# Nanobody recognition of a Nitrospira transcriptional regulator

A surface that mixes hydrocarbon with charge is awkward to recognize, because a partner must cover the nonpolar groups without stranding the charged ones away from water. The site on this transcriptional regulator from Nitrospira posed that problem, with leucines and phenylalanines lying among basic side chains on helices and adjoining loops.

Target sequence: MEPIIPRDVGLFILKRIDSIAQLEAVLLLRQSPDTWWECKEVADRLYIPEKNCAPILAGLCGQGLLVCVNEQTKPVYRYRPDTGDLREMVDRLAYYYSKHLVPVSNLVHAKARTRIEGFARAFDLTSEE

Starting nanobody: QVQLQESGGGLVQAGGSLRLSCKASGIISSILFTTWYRQAPGKERELVALILVDGDTRTVDSVKGRFTISRDNVQNTVYLEMNNLKPEDTAVYYCNAYAISTPEEYWGQGTQVTVSS

Each mutant was made from, and compared with, the best design so far, called the parent. All structures and rankings were computed predictions, untested by experiment. Numbering is sequential along each chain and follows no antibody scheme. Residues belong to the nanobody unless identified as the target's.

## 1. I28Q/F33K

The CDR1 mutant I28Q/F33K ranked lower than the starting design. In the parent, I28 grazed target R7 and F33 lay against target L14, but the mutant could not be placed reliably. Putting a charge beside that leucine was a plausible cost, although the two changes were not separated.

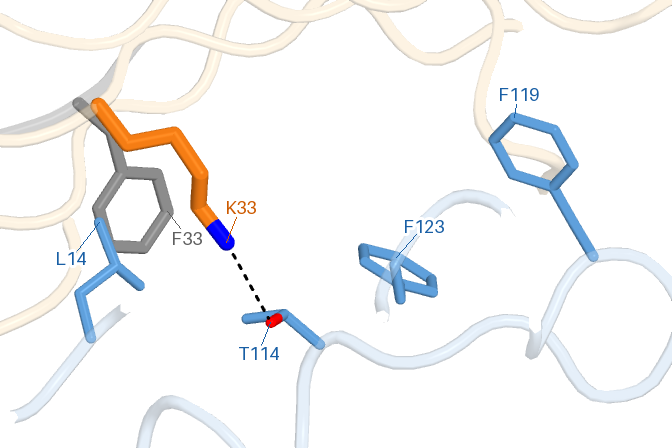
F33K near target L14, T114, F119 and F123, with the old side chain gray, the new one orange and target residues blue. The close-ups each come from a single predicted structure, whose polar contacts are dashed; the text follows the consensus of the predictions, so the two can differ.

## 2. Y98F/E105S

Y98F/E105S, in CDR3, left the ranking about level, and the parent was kept. Lacking the hydroxyl, F98 lost the hydrogen bond to the backbone of target N106 but still covered target L107 and A110. S105 gave up a marginal contact with target R113. As the pose shifted, nanobody P103 replaced E104 against target N106, and L32 left target L107.

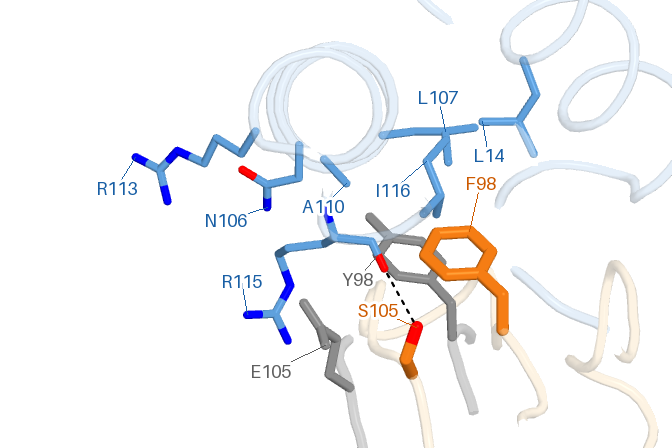
Y98F/E105S near target N106, L107, A110 and R113.

## 3. F33L/D56N/Y98H

With one change in each CDR, F33L/D56N/Y98H ranked far lower. It shrank the side chain facing target L14, neutralized a salt-bridge partner of target K15, and put a more polar ring where Y98 had met target L107 and A110. No dependable pose emerged, and any of these could have contributed.

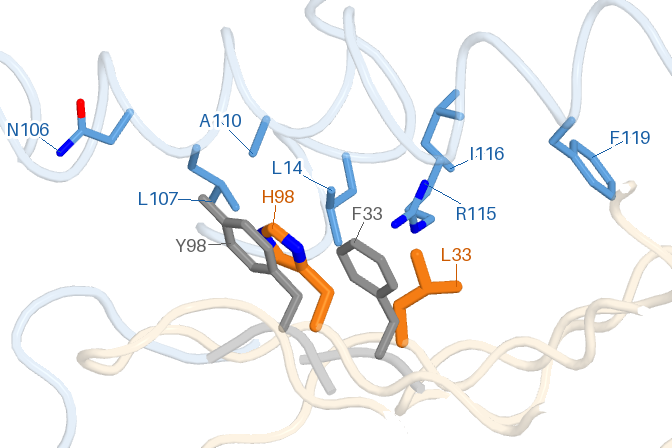
Y98H and F33L near target L14, N106, L107 and A110.

## 4. I27L/S30D/I100L

I27L/S30D/I100L ranked higher and became the parent. In CDR1, L27 lost its hold on target M1, while D30 newly brushed target M1 and P3. In CDR3, L100 met target I5 as isoleucine had. The nanobody shifted, bringing framework L47 and CDR2 L50 onto target T114, while L47 left target F119 and L32 left target R7. The local contacts did not explain the gain, which may have come from this repositioning.

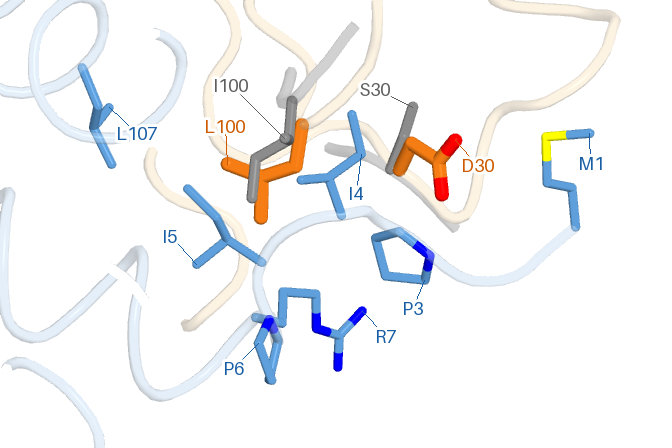
I100L and S30D near target M1, P3, I5 and R7.

## 5. L50N/D54N

The CDR2 changes L50N/D54N lowered the ranking. L50 had rested on target T114 and F119, whereas N50 touched target I116 instead. N54 stayed against target L11 but lost the salt bridge to target K15. Asparagine offers neither leucine's nonpolar surface nor aspartate's charge, and either loss could have mattered.

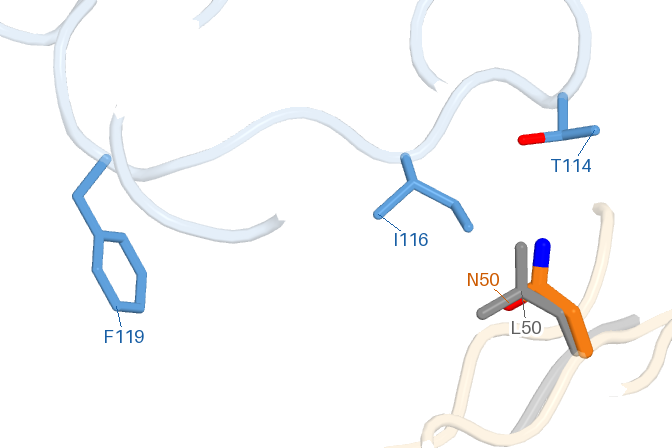
L50N near target T114, I116 and F119.

## 6. L52P/P103A

L52P/P103A ranked above the parent, and both changes were carried forward. In CDR2, residue 52 moved from target L11 and K15 onto target L14. In CDR3, where proline had made no lasting contact, A103 met target P103 and formed a backbone hydrogen bond to target N106. The pose also adjusted so that F33 reached target A110 and R58 hydrogen-bonded to the backbone of target F119. Proline restricts the backbone and lacks an amide hydrogen, so adding one and removing another may have reshaped both loops favorably.

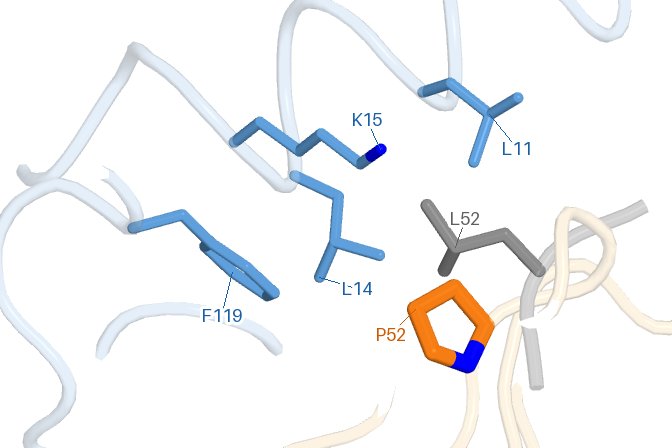
L52P near target L11, L14, K15 and F119.

## 7. R58Y/E104Q

The mutant R58Y/E104Q ranked lower. In CDR2, Y58 kept target I116 but lost arginine's packing and backbone hydrogen bond at target F119. In CDR3, Q104 lost only a glancing contact with target N106. L50 also left target F119 and D54 lost its salt bridge to target K15, suggesting a disturbance across CDR2.

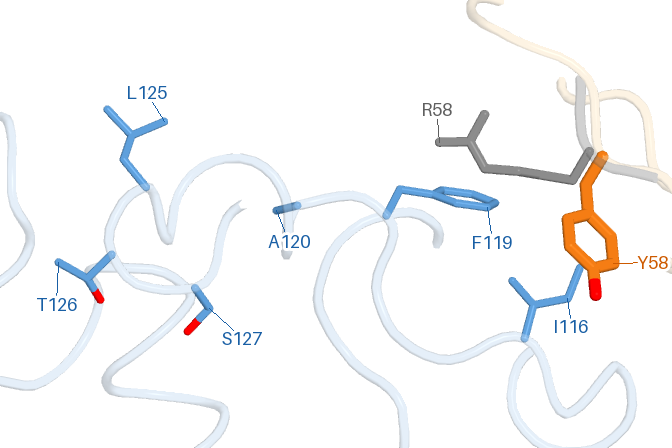
R58Y near target I116, F119 and L125.

## 8. L27I/S29D

L27I/S29D made no appreciable difference to the ranking and was not adopted. Neither side chain at 27 engaged the target steadily, and residue 29 only skimmed target R7, even with a complementary charge. F33 lost target A110, but the changed CDR1 positions themselves appeared peripheral.

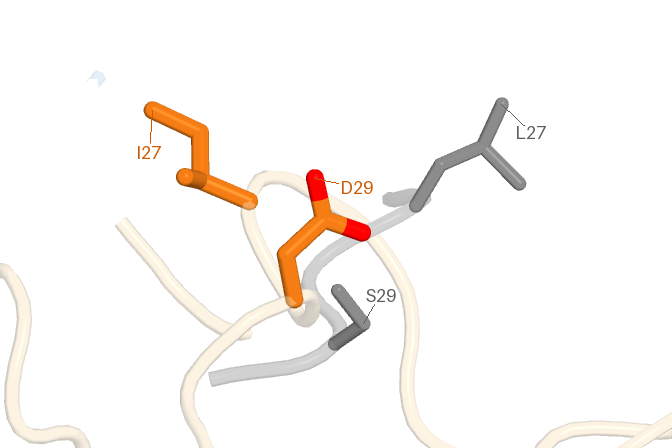
L27I/S29D, with no target residue near enough to be drawn.

## 9. D56N/L100G

The ranking fell steeply with D56N/L100G. In the parent, D56 of CDR2 formed a salt bridge with target K15, and L100 of CDR3 lay against target I5 and R7. The mutant had no trustworthy pose, perhaps because it removed a charge and a nonpolar side chain from separate parts of the interface.

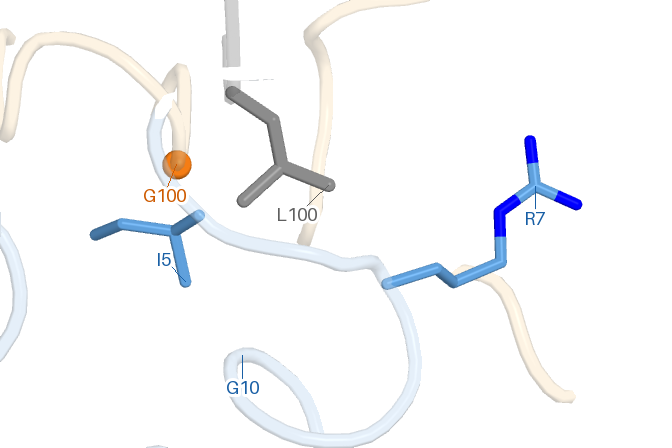
L100G, laid onto the parent's pose, near target I5, R7 and G10.

## 10. D54Q/T59K/E105Y

D54Q/T59K/E105Y ranked far below the parent. D54 in CDR2 had paired with target K15 and E105 in CDR3 with target R113, while T59 had no stable contact. Removing these acids and adding a lysine probably suited the basic site poorly, though the mutant's placement was too uncertain to confirm this.

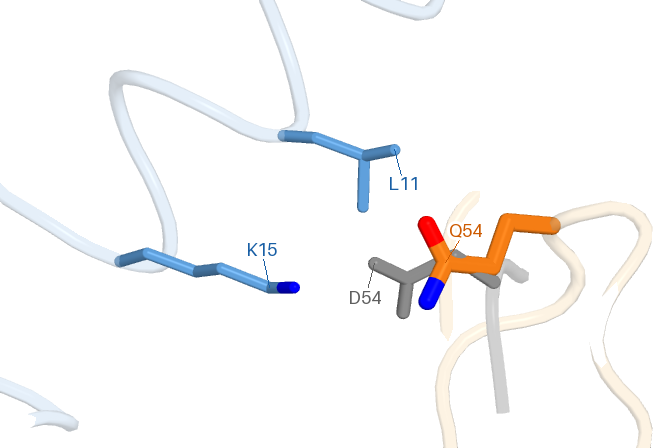
D54Q, laid onto the parent's pose, near target L11 and K15.

## 11. R58N/A103S/E104R

R58N/A103S/E104R gave a lower ranking. The short N58 in CDR2 no longer reached target I116 or F119. In CDR3, S103 preserved alanine's contacts, and R104 lost a faint touch on target N106. Position 58 was the likeliest cause, although L47 and Y98 also changed contacts.

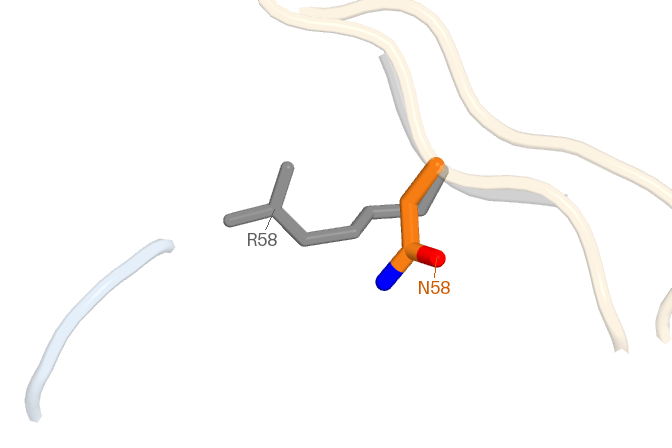
R58N, with the parent laid onto the mutant's pose and no target residue near enough to be drawn.

## 12. F33G/V53T

F33G/V53T ranked much lower. Glycine deleted the CDR1 ring that had covered target L14 and A110, and threonine introduced a hydroxyl where V53 of CDR2 had met target R7 and L11. Lost nonpolar packing was a reasonable explanation, but no reliable pose was available to check it.

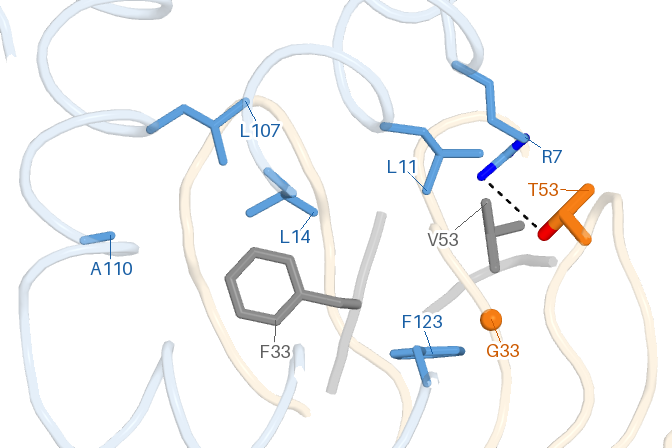
F33G/V53T near target R7, L11, L14 and A110.

## 13. T59V/L100I

With T59V/L100I, the ranking dropped sharply. Residue 59 in CDR2 remained out of steady contact, while I100 in CDR3 kept target I5 but lost target R7. The pose moved, taking F33 off target A110, and L47 and L50 off target I116. Isoleucine branches closer to the backbone and may have fitted less well, consistent with mutant 4, although neither mutant isolated this change.

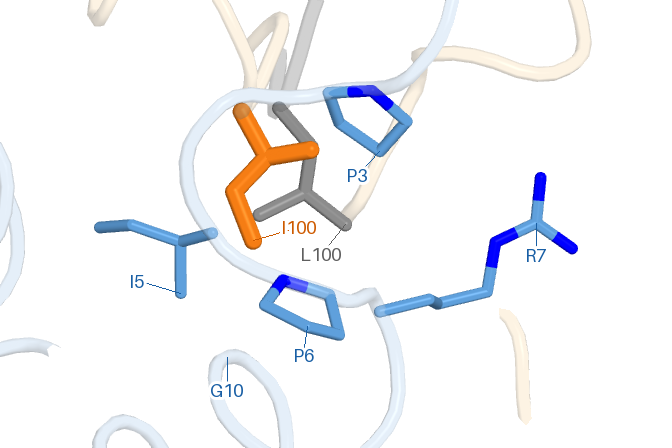
L100I near target P3, I5 and R7.

## 14. L50I/D54E

The CDR2 pair L50I/D54E ranked far lower. I50 retained target T114 and F119 but lost target I116. The longer E54 formed its salt bridge with target R7 instead of target K15, which D56 also released in the shifted pose. Preserving charge and hydrophobicity was apparently insufficient when reach and branching changed.

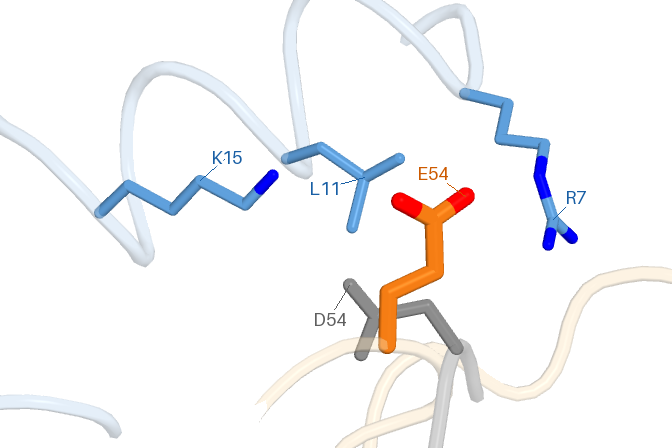
D54E near target R7, L11 and K15.

## 15. Y98F/E105S

Made again on the current parent, Y98F/E105S ranked higher and was carried forward. In CDR3, F98 gave up a hydrogen bond to the backbone of target P103, kept target N106 and L107, and added target A110. S105 surrendered glutamate's packing against that alanine and its salt bridge to target R113, while L47 regained target T114. Better nonpolar packing may have outweighed the polar losses. Because the same pair was neutral in mutant 2, its value evidently depended on the surrounding design.

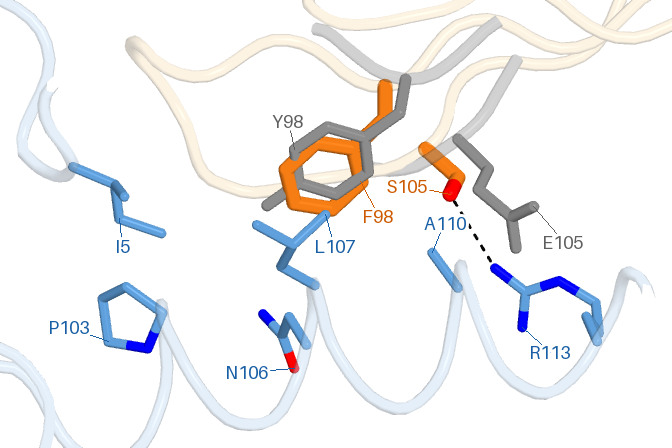
Y98F/E105S near target P103, N106, L107, A110 and R113.

## 16. D30G/S101D/A103G

D30G/S101D/A103G ranked below the new parent. In CDR3, G103 kept the backbone hydrogen bond to target N106 but lost the packing against target P103, and residue 101 stayed at the fringe of target P3 and I4. In CDR1, G30 lost light contacts with target M1 and P3. Alanine's missing methyl group or the flexibility of the glycines could have been responsible.

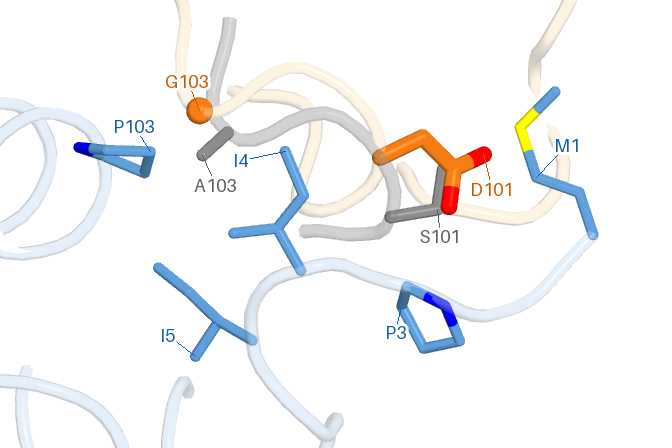
A103G and S101D near target P3, I4 and P103.

## 17. D30W/R58W

A large fall in ranking followed D30W/R58W. In CDR1, W30 gained packing against target P3 and a hydrogen bond to the backbone of target M1. In CDR2, W58 kept target I116 but lost target F119. F33, L50 and P52 also parted from target A110, T114 and L14, respectively, so gains at the edge seemingly failed to offset central losses.

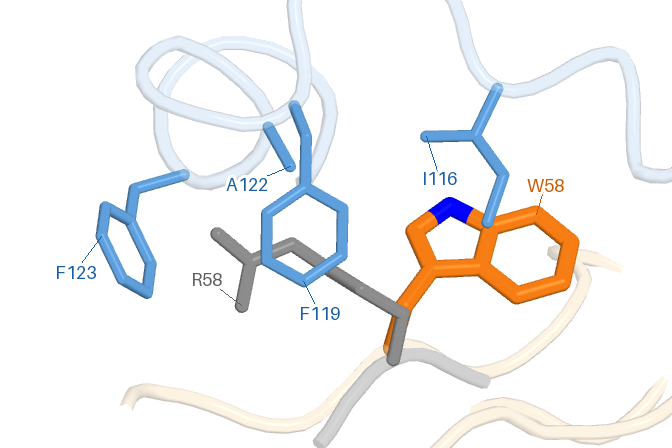
R58W near target I116, F119, A122 and F123.

## 18. S29L/R58H/L100W

S29L/R58H/L100W, spanning all three CDRs, ranked far lower. S29 had scarcely met target R7, whereas R58 had covered target I116 and F119, and L100 target I5 and R7. Histidine may have been too short or tryptophan too bulky, but without a credible pose this remained conjecture.

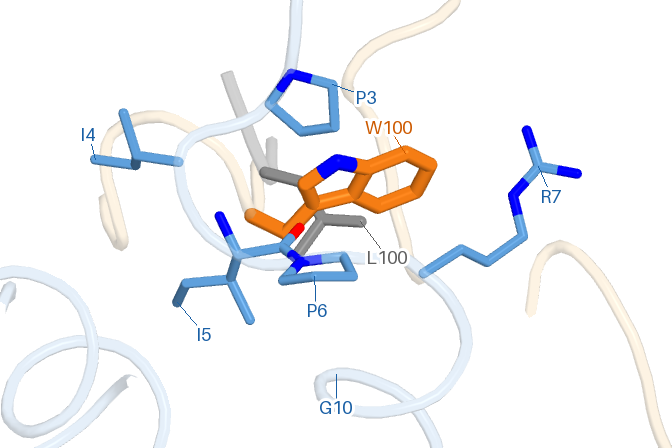
L100W, laid onto the parent's pose, near target I5, P6 and R7.

## What the target wants from a binder

The best design was mutant 15, carrying I27L/S30D/L52P/Y98F/I100L/P103A/E105S. It ranked far higher than the start, and its interface was predicted with confidence.

Final nanobody: QVQLQESGGGLVQAGGSLRLSCKASGLISDILFTTWYRQAPGKERELVALIPVDGDTRTVDSVKGRFTISRDNVQNTVYLEMNNLKPEDTAVYYCNAFALSTAESYWGQGTQVTVSS

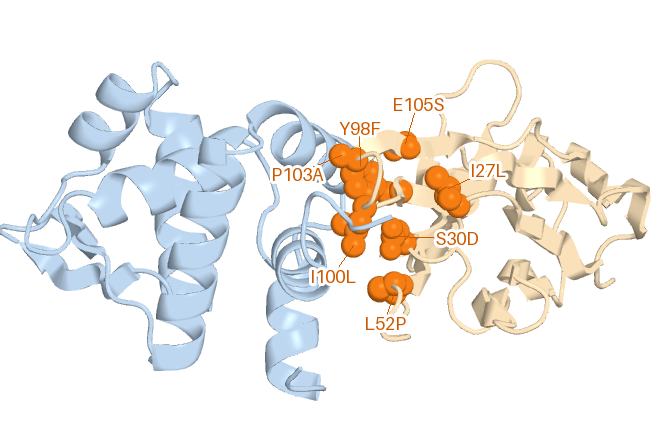
The final complex, with the target pale blue, the nanobody pale orange and side chains that differ from the start as orange spheres.

The predictions favored broad nonpolar coverage of the target's helices. L32, F33, P52 and V53 together covered target L11 and L14, while F98 lay over target N106, L107 and A110. L47, L50 and the long side chain of R58 covered target T114, I116 and F119. Leucine was favored at 100, against target I5 and R7, and alanine at 103, where it met target P103 and its backbone bonded to target N106.

Charge was favored in a specific place, with the short acids D54 and D56 beside target K15, whereas the salt bridge to target R113 was dispensable. Every mutant combined changes, so preferences at single positions remain inferences. With that limit, the predictions argued against removing the ring at 33, neutralizing either CDR2 aspartate, lengthening D54, replacing R58, or exchanging the leucines at 50 and 100, even for isoleucine.